# Nanobody design against Brevibacterium release factor glutamine methyltransferase

The target was release factor glutamine methyltransferase from Brevibacterium, or possibly one domain of it.

Target sequence: MPKLDELVARRVAGEPLEQIVGWVDVAGLRLSVRPGVFVPRQRTALLAAHAVAVTRRMLDPQGNGARTTACSNSDADRPVVLEAFSGVGPVASVVASLVPGVEIHVGDAQAEAVRCAVENVERCIQSGDSAHAGESTQAGGSEQANESGTTVSGHVLDCLHGLPHTLRHSVSVIAAVPPYVPETAADFLPHEALDFEPSSALFGGSDGLDLIRRLITESLDWLAPDGLLLIELGRGQVAGAAGFAAEQGLEARSHLGEGDQTVVLELRRRN

Starting nanobody, numbered sequentially: DVQLQASGGGSVQAGGSLRLSCVASQNISSFNLMGWYRQVPGSQRERVALILYDVPFFAGSVEGRFTISRDNAKNSIYLQMNNLKPEDSAVYYCRAYRGGDYWGQGTQVTVSS

Co-folded model of the target and the binder:
Amino acid sequence: MPKLDELVARRVAGEPLEQIVGWVDVAGLRLSVRPGVFVPRQRTALLAAHAVAVTRRMLDPQGNGARTTACSNSDADRPVVLEAFSGVGPVASVVASLVPGVEIHVGDAQAEAVRCAVENVERCIQSGDSAHAGESTQAGGSEQANESGTTVSGHVLDCLHGLPHTLRHSVSVIAAVPPYVPETAADFLPHEALDFEPSSALFGGSDGLDLIRRLITESLDWLAPDGLLLIELGRGQVAGAAGFAAEQGLEARSHLGEGDQTVVLELRRRN
Amino acid sequence: DVQLQASGGGSVQAGGSLRLSCVASQNISSFNLMGWYRQVPGSQRERVALILYDVPFFAGSVEGRFTISRDNAKNSIYLQMNNLKPEDSAVYYCRAYRGGDYWGQGTQVTVSS
């Protein structure tokens, strides 16, 4: 009880509740949040849903479930999934919770975010199919595996710069919520975001597309030939991002949030 | 506060089918995660099927046999269970998530060989 007064003082000062209590519920998972780390928004559940869907399809390309290979050796074809701009790793955590046998990577510019994301994903790997997915565990390393064969590795990145060379042209799915708020829209953000979250996690340049364009360009070095890039962005930014992606030889598909300004843009190489 | 009412359980022979229903007391269009879990006495509740937005996911043990659907106009989700096996016997619970979890009271499914 002595700590309650301290927590109330922090909330009165405008600190986001999730940073104060140390967790957020997103997409049915309880994720740890550390002070100063970007708090994932509920709308990112849409990106997580599509990341899971495409990853599962890579594990079962026929989609029929009727064909069985009792002696299958699937480790060589394991999908590689990267959450870039990960924050606390909401997308990677949902993938770890719902898809077995995935090589997961999380990357962020903030080292504390990467540590938090790795911890969150590790808890999801250890929880498996239980209703307690996302609960805290005593996982210790930056890479963790369980009986499903899912692993996680964390990377401190400048966009995608800093990934190990072994991932070049090997990443099956890149999912990201890059900073996409235009700097000209700063006055419309809640004080909690402006005061308590890193500005690098909020703003994506004057039109909100600087980091999205950089991500699209850099992703071409990392995506496998049939790999997919999934980006959360605002509805008003879709035409600009899709147009830029087309210039890079990528085709785009949009997934709309229900009654929302949020879009997930799915990008793949043209055949 | 959201109330969930699960129904449609019962007894069936192996190879049979059942359809479970879960009716919410409020409009379900605002929930981004809904689904079905099951529990055998003495075990933890395990995930059977989820729908996250409009994207369904299934446990490996039921994939290809079960389907999940949502009808927002009826505030309902459904689990169609085909080719049932004795190991599918359990209490089935529906789940909805909106900033926190809501659970139905459960409906018993019993599959005899």
């Amino acid at each position: 009880m002595p700590k309650l007064d301290e927590l109330v003082a922090r909330r009165v000062a405008g600190e986001p509740l999730e940073q104060i209590v140390g967790w957020v519920d997103v997409a049915g998972l309880r994720l740890s949040v550390r002070p100063g780390v970007f708090v994932p928004r509920q709308r990112t559940a849409l990106l997580a849903a599509h990341a899971v869907a495409v990853t599962r399809r890579m594990l079962d390309p026929q989609g029929n479930g009727a064909r069985t290979t009792a002696c299958s050796n699937s480790d060589a074809d394991r999908p590689v999934v990267l959450e870039a701009f990960s924050g606390v790793g909401p997308v990677a955590s949902v993938v770890a919770s719902l898809v077995p046998g995935v090589e997961i990577h999380v990357g962020d510019a903030q080292a504390e975010a990467v540590r938090c994301a790795v911890e969150n994903v590790e808890r999801c790997i250890q929880s498996g199919d239980s209703a307690h997915a996302g609960e805290s565990t005593q996982a210790g390393g930056s890479e963790q595996a369980n009986e499903s064969g899912t692993t996680v590795s964390g990377h401190v990145l400048d966009c995608l710069h800093g990934l190990p060379h072994t991932l070049r042209h090997s990443v099956s799915v890149i999912a990201a919520v890059p900073p996409y708020v235009p700097e000209t829209a700063a006055d419309f953000l809640p004080h909690e975001a402006l005061d308590f979250e890193p500005s690098s996690a909020l703003f994506g340049g004057s039109d909100g597309l600087d980091l999205i364009r950089r991500l699209i360009t850099e992703s071409l070095d990392w995506l496998a030939p049939d790999g997919l890039l999934l980006i959360e962005l605002g509805r008003g930014q879709v035409a600009g991002a899709a147009g830029f992606a087309a210039e890079q030889g990528l085709e785009a598909r949009s997934h709309l949030g229900e009654g929302d300004q949020t879009v997930v843009l799915e990008l793949r190489r043209r055949n | 506060d959201v109330q969930l009412q699960a129904s449609g359980g019962g007894s069936v022979q192996a190879g049979g089918s059942l359809r479970l229903s879960c009716v919410a007391s409020q409009n379900i269009s605002s929930f981004n995660l809904m689904g079905w879990y099951r529990q055998v006495p003495g075990s933890q509740r395990e995930r059977v099927a989820l729908i996250l937005y409009d994207v369904p996911f299934f446990a490996g043990s039921v994939e290809g046999r079960f389907t999940i659907s949502r009808d927002n106009a009826k505030n309902s989700i459904y689990l169609q269970m085909n080719n049932l096996k004795p190991e599918d016997s359990a209490v089935y619970y529906c789940r909805a998530y909106r900033g926190g979890d809501y659970w139905g009271q459960g409906t018993q499914v019993t599959v005899s060989s």

All structures and effects on binding were computed from predictions of the interface, and none was measured.

## 1. G99A

G99, in the binder's CDR3, only grazed target D25. With alanine in its place, predicted binding was unchanged. A99 made no lasting contact, so the added methyl group probably had little to interact with. The starting design remained the current lead.

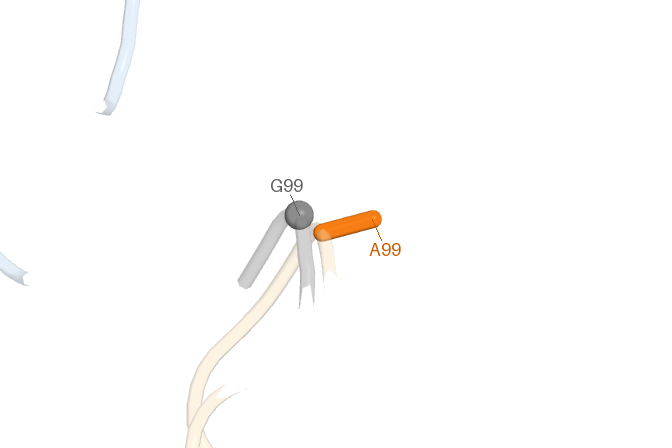
G99A is shown with the old side chain in gray and the new in orange; target residues, blue in close-ups, were too distant to draw here. The close-ups each come from a single predicted structure, whose polar contacts are dashed; the text follows the consensus of the predictions, so the two can differ.

## 2. Y97H

Binder Y97, also in CDR3, lay against target D25 and G28 and hydrogen-bonded to the D25 backbone. Histidine raised predicted affinity, and this variant became the current lead.

The binder shifted its pose, with H97 still touching both target residues and now hydrogen-bonding to the D25 side chain. The smaller polar ring may have suited this acidic spot, although the shift made it hard to credit any single bond.

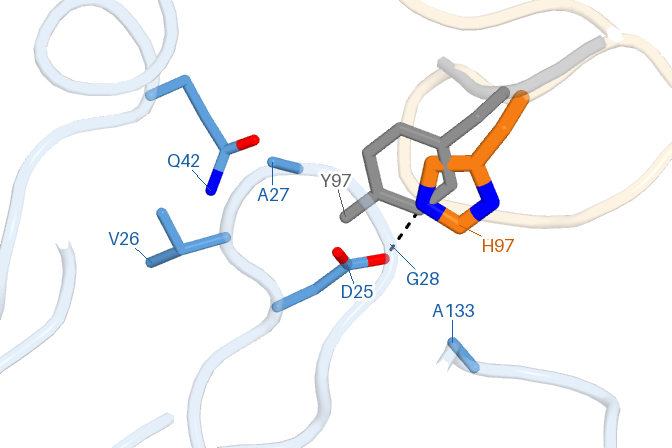
Y97H is shown with target D25, V26, A27, G28, Q42 and A133.

## 3. F57H

In CDR2, binder F57 rested on target V52, R56 and L98. Its replacement by histidine ranked worse than the current lead and was dropped. H57 kept V52 and L98 but lost R56. In this setting, histidine seemed to give up nonpolar contact without finding a hydrogen bond in return.

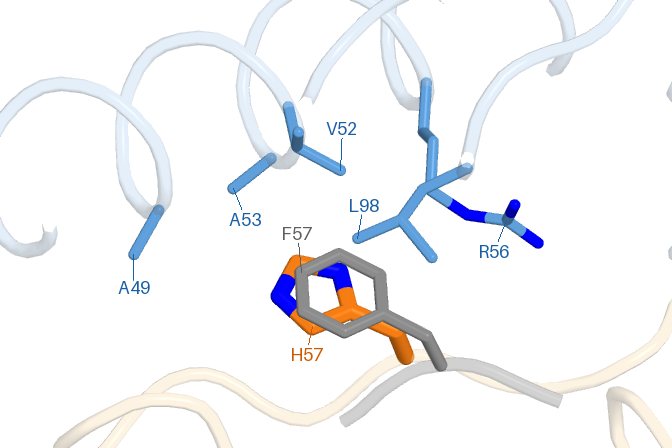
F57H is shown with target A49, V52, A53, R56 and L98.

## 4. F57L

Leucine was next substituted for the same binder phenylalanine, which touched target V52, R56 and L98. The predicted effect was negative, so F57 stayed. The variant could not be placed reliably on the target, leaving no contacts from which to explain the loss.

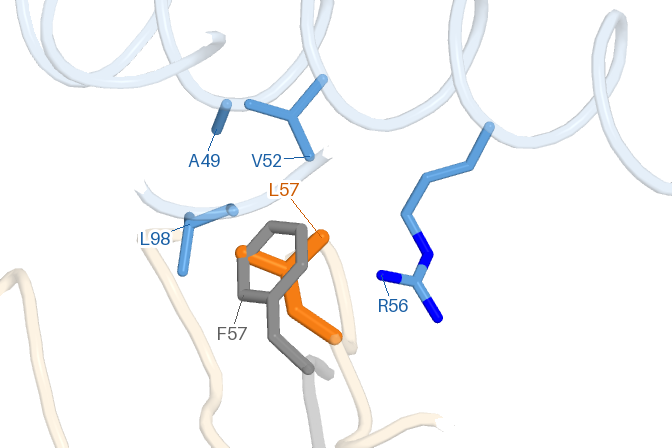
F57L is shown with target A49, V52, R56 and L98.

## 5. L33M

Binder L33, a CDR1 residue in contact with target A27, was changed to methionine. Predicted affinity held about level, and the current lead was kept.

The pose shifted, and M33 only brushed target A27 and G28. Binder N32 gained a hydrogen bond to target Q42 and contact with A45, and binder Y37 met target A131, but binder H97 lost its hydrogen bond to target D25. These changes may have offset one another.

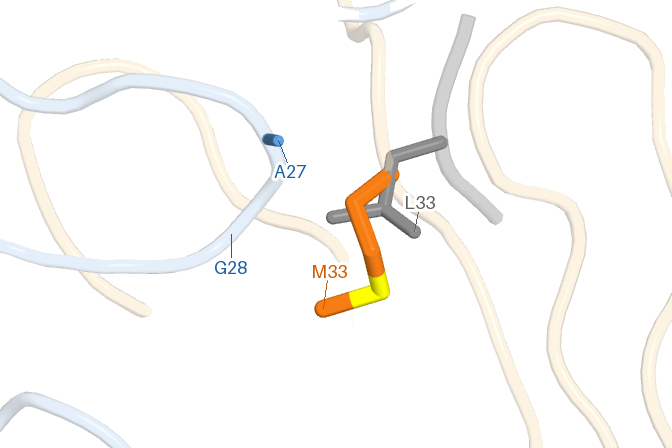
L33M is shown with target A27 and G28.

## 6. P56I and G99D

This variant put isoleucine at binder P56, a CDR2 residue with no persistent target contact, and aspartate at binder G99, which lightly touched target D25. Together they improved predicted binding, and both entered the current lead.

I56 was no more engaged than proline had been, and D99 merely skimmed target Q42. In the binder framework, however, Y37 and R45 came to rest on target A131, with R45 also forming a backbone-to-backbone hydrogen bond to it. Binder H97 lost its hydrogen bond to target D25. The benefit may have arisen indirectly through the framework, and it could not be assigned to either replacement alone.

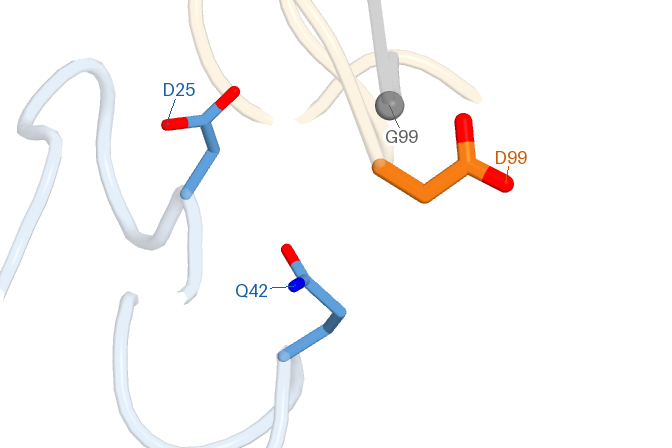
G99D is shown with target D25 and Q42.

## 7. L52F and D99G

Binder L52, which sat against target A49 from CDR2, became phenylalanine, while binder D99, in slight contact with target Q42, reverted to glycine. Predicted affinity fell, and neither replacement was kept.

F52 spread across target A27, A45, A49 and V94, and G99 grazed target D25. Binder H97 gained hydrogen bonds to target D25 and the G28 backbone, while binder R95 lost its bond to that backbone. The ring may have been too bulky here, but the reversion could also have contributed.

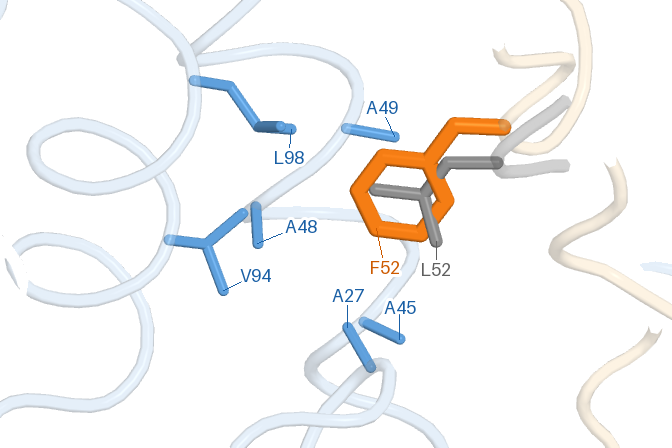
L52F is shown with target A27, A45, A48, A49, V94 and L98.

## 8. N32L

Binder N32 in CDR1 made only glancing contact with target Q42 and A45. Leucine was predicted to weaken binding greatly and was not carried forward.

L32 leaned on target Q42, while binder R45 and W103 lost their packing against target A131. Removing a polar amide may have disturbed CDR1 or the seating of the framework, though the local contacts did not explain so large a loss.

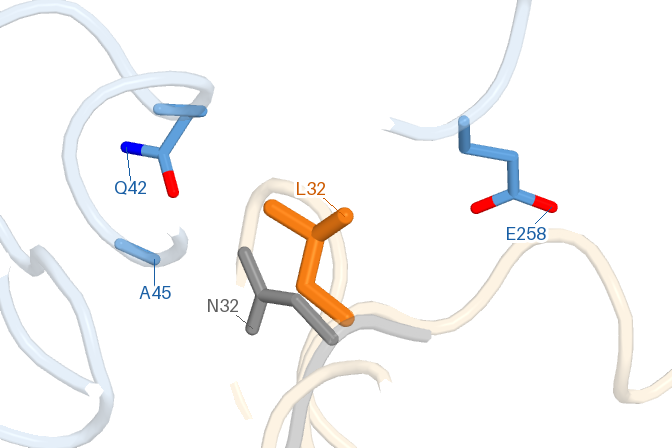
N32L is shown with target Q42, A45 and E258.

## 9. F57H

Histidine was tried again at binder F57, which still lay on target V52, R56 and L98, now in a binder carrying I56 and D99. Predicted affinity rose sharply, making this variant the current lead.

H57 stayed against target L98 and hydrogen-bonded to target R56 and D129. The backbone of binder I56 also bonded to target R56, and binder V55 exchanged target A53 for V52. Binder R47 lost contact with target L98, binder H97 left target G28, and binder D101 came close to the similarly charged target D25.

Histidine can both donate and accept hydrogen bonds, and it probably paid off here because it found partners it had lacked in variant 3. The two backgrounds differed only by P56I and G99D, so one or both of those replacements reversed its predicted effect.

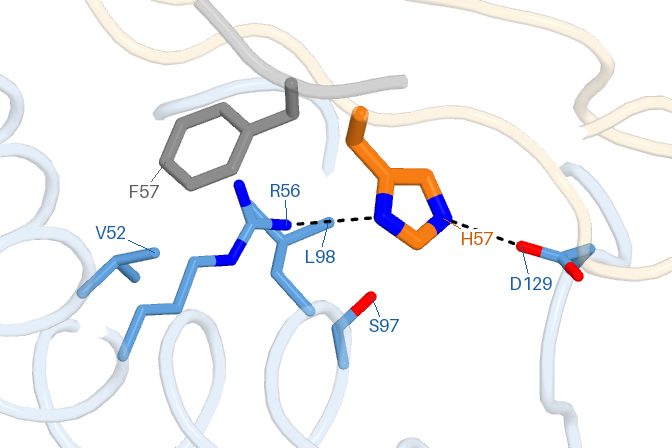
F57H is shown with target V52, R56, S97, L98 and D129.

## 10. V55I

Binder V55 in CDR2 contacted the target's helical residues A49 and V52. The isoleucine variant ranked about the same as the current lead and was set aside. I55 kept those contacts and also reached target A53, which suggested that the extra carbon was accommodated but added little.

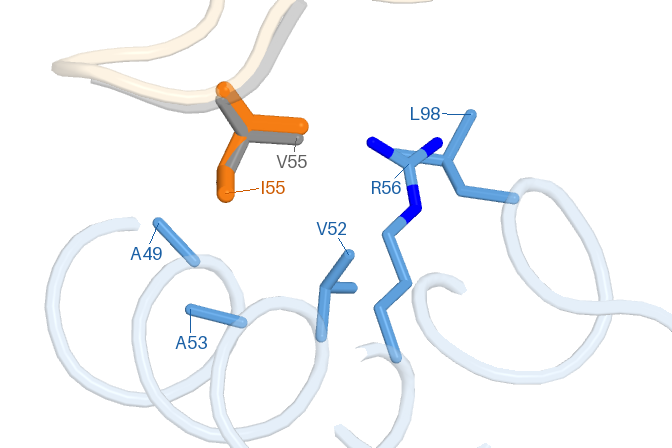
V55I is shown with target A49, V52, A53, R56 and L98.

## 11. R95P

In CDR3, binder R95 lay against target G28 and hydrogen-bonded to its backbone. Proline reduced predicted binding severely, so arginine was retained.

No dependable pose emerged for the variant. Proline cannot supply arginine's hydrogen bond and also restricts the backbone, so either the missing interaction or a distorted CDR3 could have been responsible.

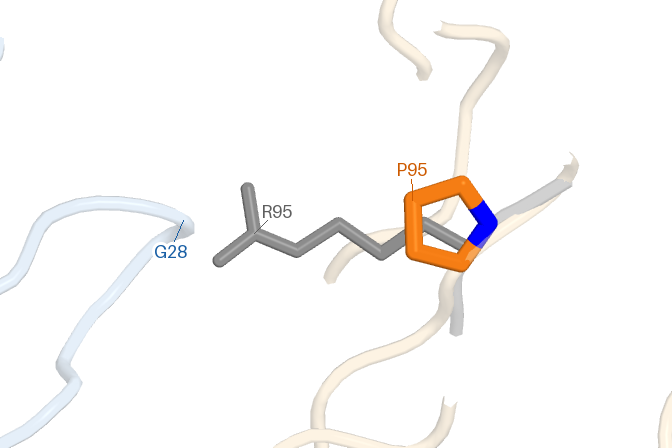
R95P is laid onto the earlier design's pose and shown with target G28.

## 12. L52Y

Tyrosine replaced binder L52, which in the current lead touched target A27 and A49. The variant ranked far worse and was discarded.

Y52 contacted target A27, A45, A49, V94 and L98 and hydrogen-bonded to the backbones of A45 and A49, while binder V55 lost its contact with A49. As with phenylalanine in variant 7, broader contact came with a poorer prediction. A large aromatic ring probably crowded the place where CDR2 met the target helix.

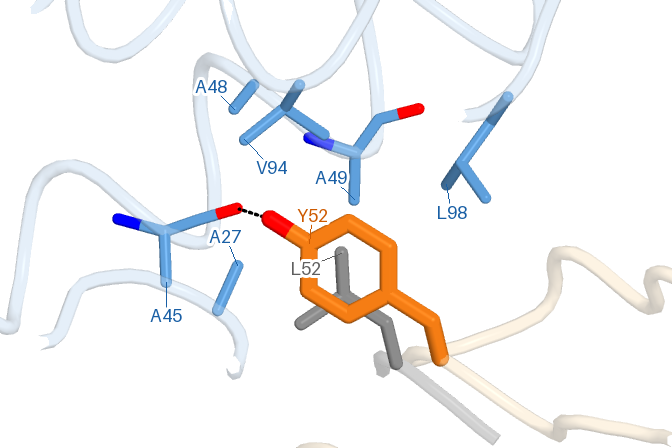
L52Y is shown with target A27, A45, A48, A49, V94 and L98.

## 13. S30G

Binder S30 in CDR1 had a marginal contact with target E258. Changing it to glycine had a neutral predicted effect, and the current lead stood. G30 had no regular partner, binder L50 gained contact with target L98, and binder H97 lost its packing against target D25. The serine side chain appeared to contribute little.

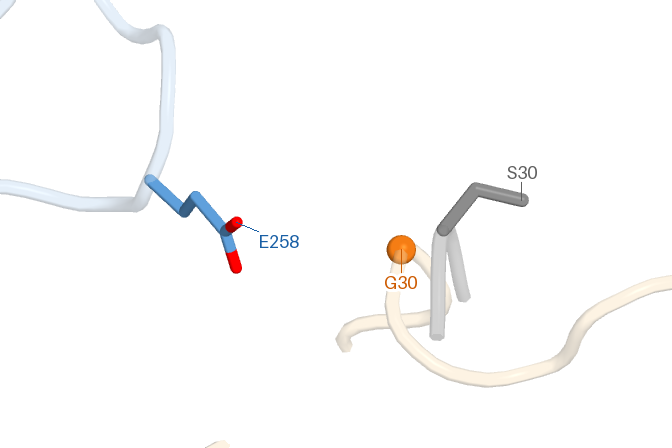
S30G is shown with target E258.

## 14. L33V

Binder L33, still resting on target A27, was shortened to valine. Predicted binding was essentially unchanged, and leucine stayed. V33 touched both A27 and G28 of the target. Together with the methionine result, this suggested that the position tolerated nonpolar side chains of several shapes.

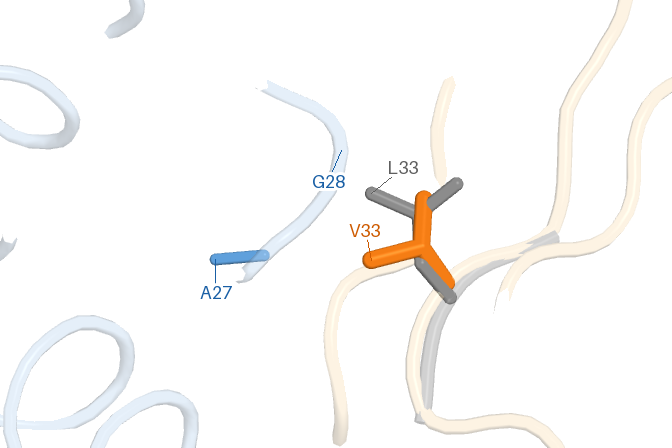
L33V is shown with target A27 and G28.

## 15. D101S

Binder D101 in CDR3 sat near target D25, another negatively charged residue. Serine was predicted to strengthen binding and was taken into the current lead.

S101 made no sustained target contact, while binder R47 gained a hydrogen bond to the backbone of target G128. Relief of repulsion between the aspartates was the simplest explanation, with possible help from the new framework bond.

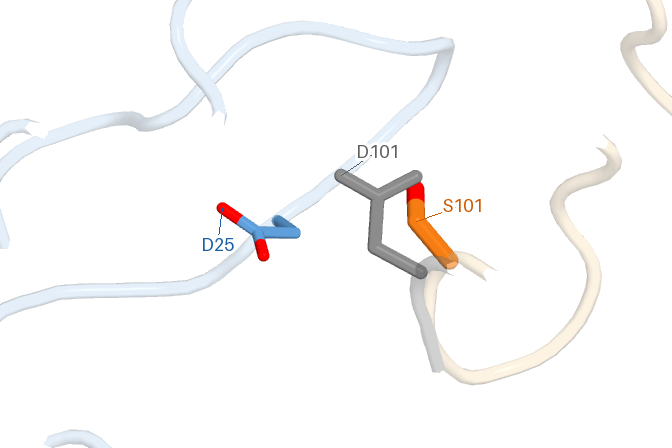
D101S is shown with target D25.

## The resulting design

Variant 15 was the best design overall, carrying P56I, F57H, Y97H, G99D and D101S. It ranked far better than the starting nanobody, and its interface was predicted with confidence.

Final sequence: DVQLQASGGGSVQAGGSLRLSCVASQNISSFNLMGWYRQVPGSQRERVALILYDVIHFAGSVEGRFTISRDNAKNSIYLQMNNLKPEDSAVYYCRAHRDGSYWGQGTQVTVSS

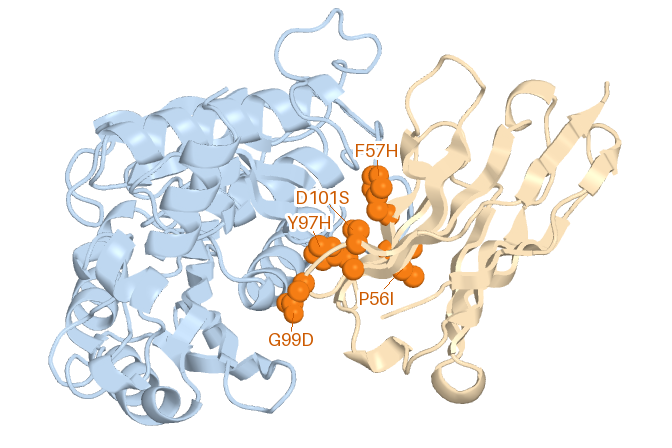
The whole final complex is shown with the target in pale blue, the binder in pale orange and the side chains that differ from the start as orange spheres.

## What the target wanted from a binder

In CDR2, the predictions favored moderately sized aliphatic side chains against the target's nonpolar surface around A27, A49 and V52: leucine at binder position 52, and valine or isoleucine at 55. Binder Y53, never varied, covered target A45, L46 and A49. Histidine was preferred at binder position 57, but only in the background containing I56 and D99, where it bonded to target R56 and D129.

In CDR3, they favored arginine at 95 to bond with the target G28 backbone, histidine at 97 beside target D25 and Q42, and uncharged serine at 101. The binder framework also carried part of the modelled interface, though no replacements were tested there: Y37 and R45 met target A131, while R47 formed a salt bridge with target D129 and hydrogen bonds with S97 and G128.

Binder positions 30 and 33 tolerated the replacements tried. The predictions argued against a large aromatic ring at binder position 52, leucine at 32 or 57, proline at 95, and a negative charge at 101.